# A two-helix minibinder against a DUF2493 protein

The binder covered a surface formed by two helices and the nearby loops of a DUF2493 domain-containing protein from Coprobacillaceae. Nonpolar side chains ran along the helices, bordered by acidic and other polar groups.

Target sequence: MAKVVIAGPRNFTNKEFIFSKLLELEILYHDGKDWTEIVEGGAKGVDTIAKQYAEEFSYPLKEFPADWDKYGKSAGPLRNQQMAEYSDVLIAFYNGSRGTSNIIKQAMQHGLTIHIIPIQ

Starting binder, 74 residues: HESEEEKKERKKFIVLLILLLKMKIIYLKIQIKKVEAGEGGLSEEEKEEEIKSLRMRIKRAKLAIKYFKKLYNQ

Computed backbone of the complex, before any changes:
Amino acid sequence: MAKVVIAGPRNFTNKEFIFSKLLELEILYHDGKDWTEIVEGGAKGVDTIAKQYAEEFSYPLKEFPADWDKYGKSAGPLRNQQMAEYSDVLIAFYNGSRGTSNIIKQAMQHGLTIHIIPIQ
Amino acid sequence: HESEEEKKERKKFIVLLILLLKMKIIYLKIQIKKVEAGEGGLSEEEKEEEIKSLRMRIKRAKLAIKYFKKLYNQ
Repeated sequence: MAKVVIAGPRNFTNKEFIFSKLLELEILYHDGKDWTEIVEGGAKGVDTIAKQYAEEFSYPLKEFPADWDKYGKSAGPLRNQQMAEYSDVLIAFYNGSRGTSNIIKQAMQHGLTIHIIPIQ
Repeated sequence: HESEEEKKERKKFIVLLILLLKMKIIYLKIQIKKVEAGEGGLSEEEKEEEIKSLRMRIKRAKLAIKYFKKLYNQ
């Protein structure tokens, strides 16, 4: 059983590409564990599409919103740490953005299985 | 802009993914029968949860097949 974080930039909204890659990964990378829960950080872009994916394919969803009012510029990294501590797999749609770089780093530090999907 | 050759390769890949999903469904149905037959020594509550999980995995595979069939026709 695997809890899967889906992360990526706020300005990447290609739903068909994201859905296709998520489905391909579950089909082709299957180590005897099914995905049981989708995790996302509540942002626009990839996070919103991850929520749509969970809805369309009947996954439970766990959202970790950043508390910008309480933590300011630290809110994103703190939220990312929470997701990495909770989860087993990261799927990152990656173009070099700071936020996505941070969750990749957190995932590495917490020993998650990581799949990086290059985007522009 | 997708070339005709790129489109043909994409459609071949979609067919492969659908075949893999169909094989996964067959495998999952076999696992349900094994649990129903008592394999693994599960309690009655554990059997119910395992079968529920396996049925949900079948449902997701069927949803994925529906999605790729739609994508194939684009």

At the outset, the binder's first helix lay against target E24, I27 and L28. Its second helix ran from target D34, past F57, S58 and Y59, to L23, F19 and E16. Each step made one or more replacements in the template, the best design up to that point. All structures and changes in binding were computed, not measured.

## 1. A64->L

The A64->L variant was predicted to bind far less strongly than the template. Binder A64, on the second helix, had only grazed target L23 and F57, and with leucine no reliable bound arrangement emerged. The apparent gap was probably too small for a branched side chain.

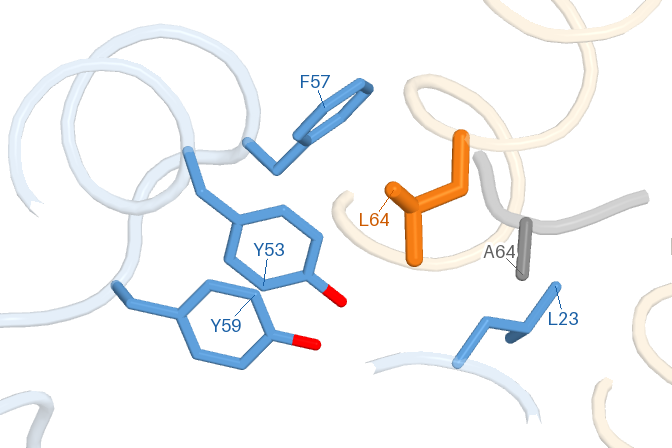
Binder A64->L beside target L23, Y53, F57 and Y59, with the old side chain gray, the new one orange and target residues blue. Each close-up shows one of several predicted models, with close polar atoms joined by dashes; some don't hold up in repeat predictions, and the text doesn't count them.

## 2. L20->M and K59->R

With L20->M and K59->R, the predicted affinity declined. On the first helix, methionine kept the leucine's contact with target I27 and also reached L28. On the second, arginine formed a hydrogen bond to target S58, which lysine had only brushed. These added contacts did not explain the decline, and neither replacement could yet be blamed.

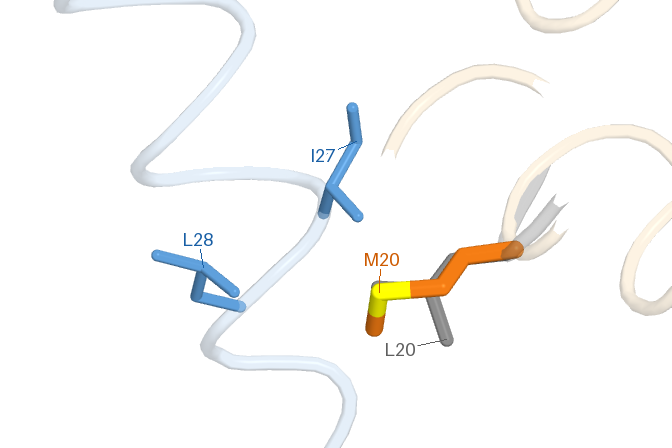
Binder L20->M with target I27 and L28.

## 3. R60->M

Modelling R60->M suggested much poorer binding. Binder R60 had rested against target Y59 and hydrogen-bonded to the backbone of F57 and S58. Methionine, which cannot donate such bonds, gave no dependable pose. The arginine appeared to anchor the second helix to this loop.

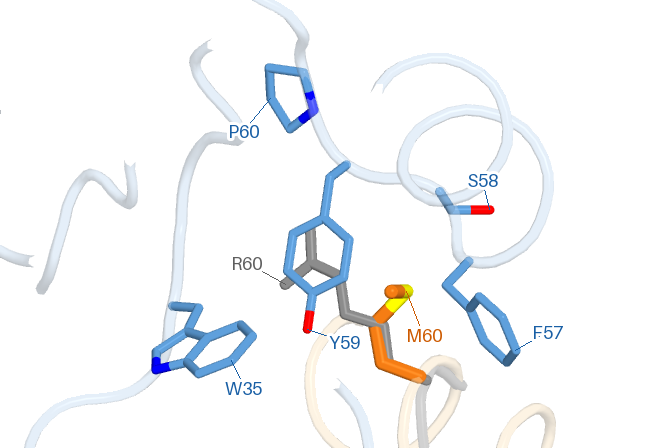
Binder R60->M, overlaid on the template's pose, near target W35, F57, S58, Y59 and P60.

## 4. Y67->N

The Y67->N variant was expected to bind much more weakly than the template. The tyrosine, farther along the second helix, had covered target F19, L23 and F57, whereas the asparagine variant could not be placed with confidence. A short polar amide was presumably a poor cover for this hydrophobic patch.

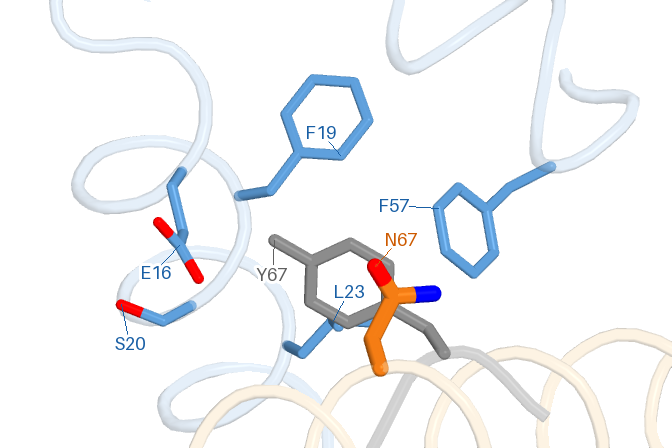
Binder Y67->N near target E16, F19, S20, L23 and F57.

## 5. L21->W

For the L21->W variant, the computed affinity improved, and it became the template. Leucine had met only target I27, while tryptophan spread across L23, E26 and I27. Elsewhere, binder K24 settled against target I27, R57 against M1 and A64 against L23, although binder L17 left I27. The broad indole ring probably buried more of the target helix.

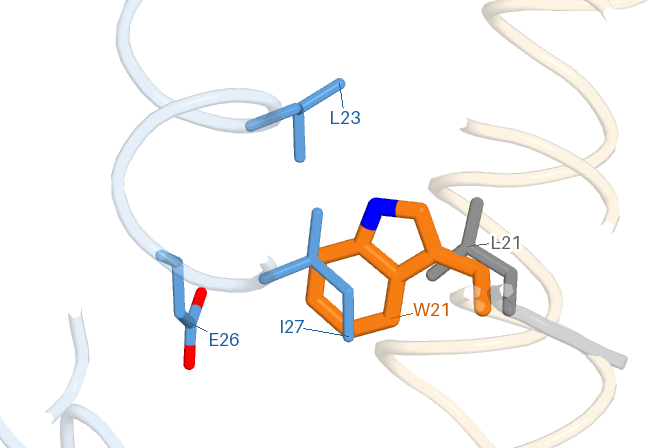
Binder L21->W with target L23, E26 and I27.

## 6. A64->Q

Modelling A64->Q pointed to far poorer binding. The alanine now sat against target L23, and glutamine in its place left no credible bound structure. As with leucine, the likely difficulty was bulk where the two proteins approached closely.

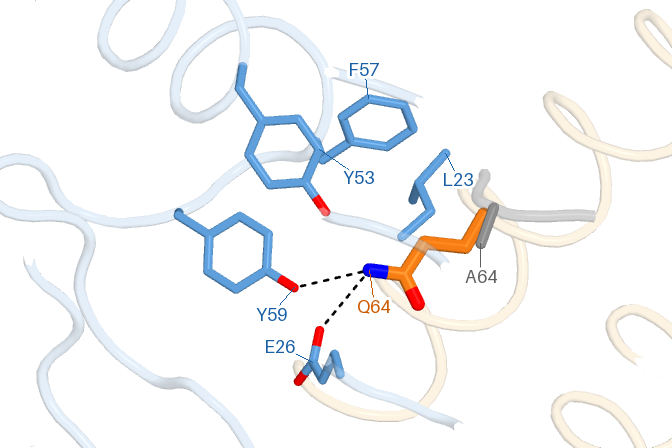
Binder A64->Q near target L23, E26, Y53, F57 and Y59.

## 7. F13->Y and K24->R

The variant carrying F13->Y and K24->R was predicted to bind more strongly, and both replacements were carried forward. Binder Y13 still lay against target E24 and added a hydrogen bond, its hydroxyl being a natural partner for a carboxylate. Binder R24 kept the lysine's contact with target I27 and its salt bridge to D34, but leaned on H30 instead of hydrogen-bonding to it. This step alone could not apportion the gain.

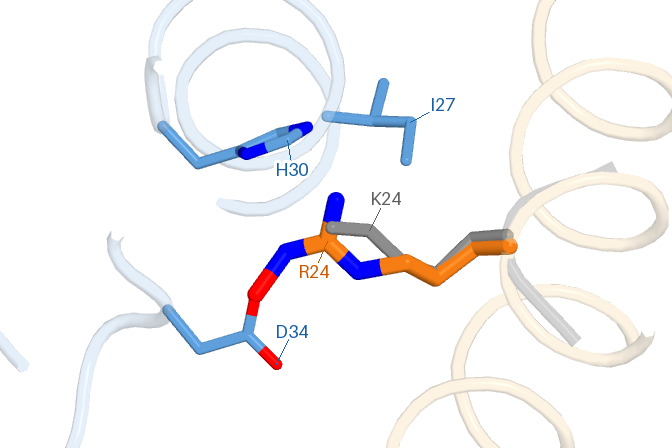
Binder K24->R with target I27, H30 and D34.

## 8. A64->Q and K70->R

With A64->Q and K70->R, the predicted affinity fell sharply. Binder position 70 made no lasting contact as either residue. Glutamine kept the alanine's contact with target L23, reached F57 and hydrogen-bonded to E26 and Y59, while binder R60 also met F57. However, binder L17 lost target E24, W21 lost L23 and Y67 lost S20, as though the binder had been wedged out of position.

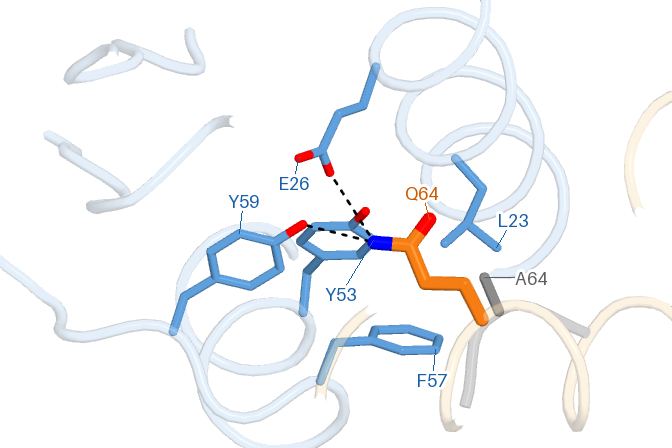
Binder A64->Q among target L23, E26, Y53, F57 and Y59.

## 9. A64->Q

Modelling A64->Q alone on the current template again suggested much poorer binding, so K70->R was not needed for the loss. Glutamine made the same contacts as in step 8, while binder W21 parted from target L23, R24 from I27 and Y67 from S20. The new hydrogen bonds apparently did not repay the disturbed packing around them.

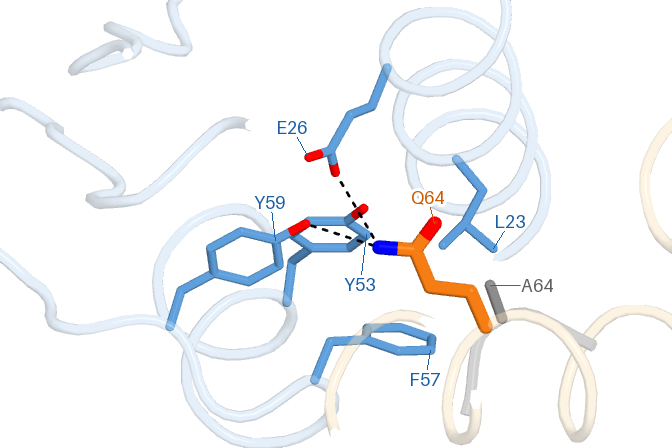
Binder A64->Q with target L23, E26, Y53, F57 and Y59.

## 10. R60->N

The R60->N variant was computed to bind far less strongly than the template. Arginine had bonded to the backbone of target S58 and lain against Y59. Asparagine bonded to the backbone of F57 instead and lost Y59, while binder Y67 gained a hydrogen bond to the backbone of target E16. Taken with step 3, this suggested that the site needed both length and hydrogen-bond donors, perhaps also positive charge.

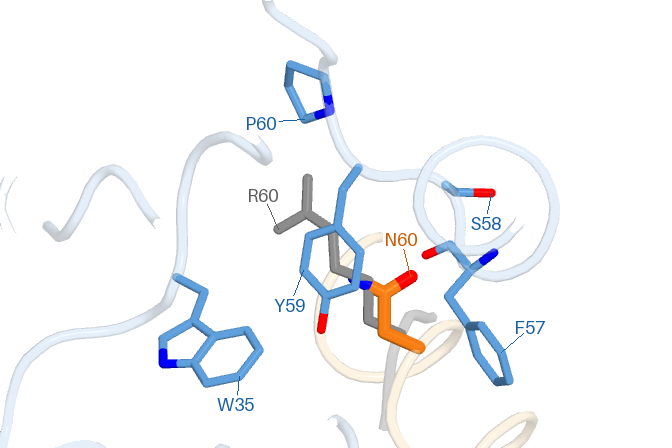
Binder R60->N near target W35, F57, S58, Y59 and P60.

## 11. W21->L and R24->K

For the double reversion W21->L and R24->K, the expected affinity declined. Leucine retained target I27 but gave up L23 and E26, and lysine kept the salt bridge to D34 but no longer lay against I27 or H30. Binder L17 regained target I27, but A64 lost L23, and Y67 and F68 lost S20. Shrinking these first-helix side chains thus seemed to loosen the second helix too.

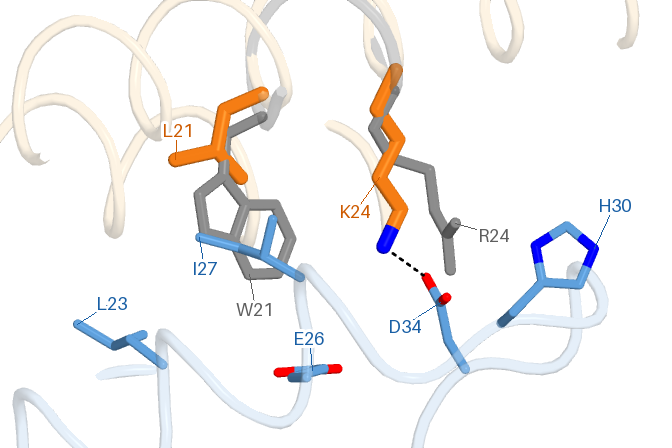
Binder W21->L and R24->K with target L23, E26, I27, H30 and D34.

## 12. R24->K

Modelling R24->K alone suggested essentially unchanged binding, and the template kept its arginine. Lysine lost target H30 but preserved the contact with I27 and the salt bridge to D34, so either long cation seemed adequate. By inference, the decline in step 11 came mainly from removing W21, and the gain in step 7 mainly from Y13.

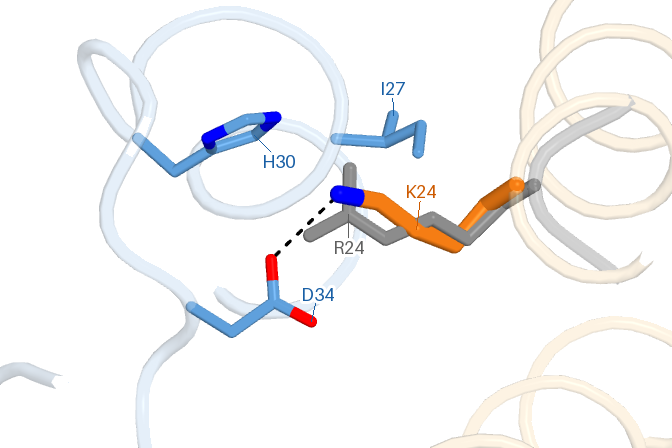
Binder R24->K with target I27, H30 and D34.

## 13. K59->R

The K59->R variant was predicted to bind about as strongly as the template and was not adopted. Binder K59 by now hydrogen-bonded to target S58, and arginine simply did the same. This made L20->M the likelier cause of the decline in step 2, although the template had since changed.

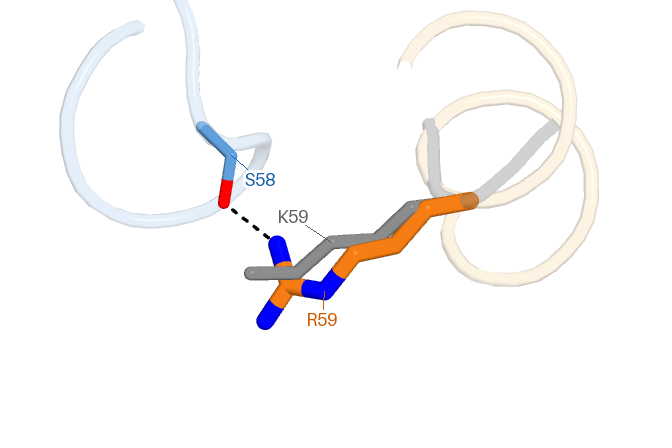
Binder K59->R with target S58.

## 14. K59->E and R60->E

With K59->E and R60->E, the computed affinity dropped steeply. Both original residues had hydrogen-bonded to target S58, and R60 had also rested on Y59. With two glutamates, no trustworthy pose was found. Carboxylates could not donate those bonds and may have been repelled by the acidic surface nearby, though their separate effects were unresolved.

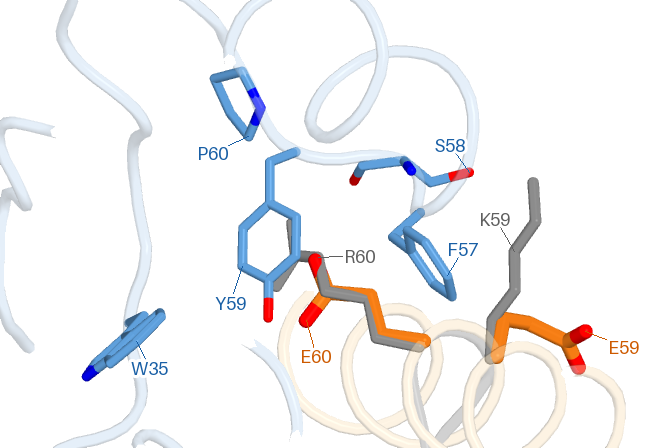
Binder K59->E and R60->E, overlaid on the template's pose, near target W35, F57, S58, Y59 and P60.

## 15. Y67->L and L71->F

Modelling Y67->L with L71->F suggested poorer binding. Leucine at binder position 67 held target F19 and L23 but lost S20 and F57. Phenylalanine at 71 kept target E16 and added S20. Binder K70 also gained a salt bridge to target E16, and R60 a hydrogen bond to the backbone of F57. Reduced cover of the hydrophobic patch would agree with step 4, but neither replacement was tested alone.

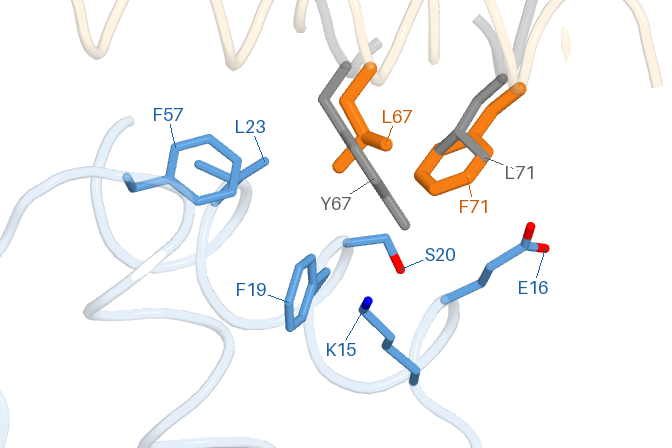
Binder Y67->L and L71->F near target K15, E16, F19, S20, L23 and F57.

## 16. A61->K

The A61->K variant was predicted to bind more strongly and became the template. Alanine, on the second helix, had made no persistent contact, whereas lysine formed salt bridges with target E26 and D34. Binder L17 gained target L28, and W21 lost E26. Unlike position 64, this site apparently had room for a long side chain, with complementary charges within reach.

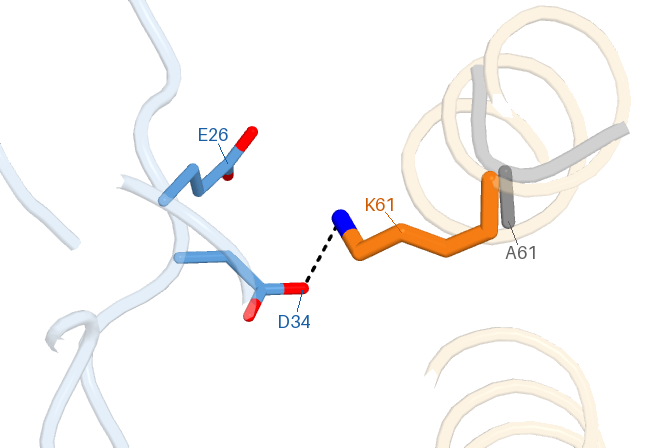
Binder A61->K with target E26 and D34.

## What the target favored

The best design came from step 16 and carried F13->Y, L21->W, K24->R and A61->K. It was predicted to bind far better than the starting binder, with a confidently modelled interface.

Final binder: HESEEEKKERKKYIVLLILLWKMRIIYLKIQIKKVEAGEGGLSEEEKEEEIKSLRMRIKRKKLAIKYFKKLYNQ

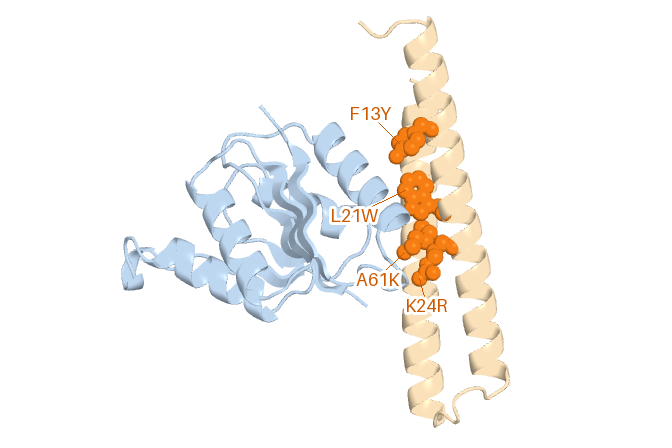
The final complex, with the target pale blue, the binder pale orange and side chains that differ from the start as orange spheres.

The predictions favored broad aromatic cover of the target's hydrophobic surface: binder W21 over target L23 and I27, and binder Y67 over F19, L23 and F57. Binder position 64, also facing L23, fared best as alanine. Binder L17, L20, L63 and F68 completed the nonpolar packing, though none was varied alone.

Around this core, the predictions favored donors and positive charges. These were tyrosine at binder position 13 for target E24, lysine or arginine at 24 for D34 and at 59 for S58, and lysine at 61 for E26 and D34. Binder R57 also paired with target D34, and position 60 needed arginine, among the residues tried, to engage the S58 backbone and Y59.

The models disfavored bulk at binder position 64, smaller side chains at 21 and 67, loss of R60, and an acidic pair at 59 and 60. Added contacts did not ensure better predicted binding, particularly when they displaced the packing already in place.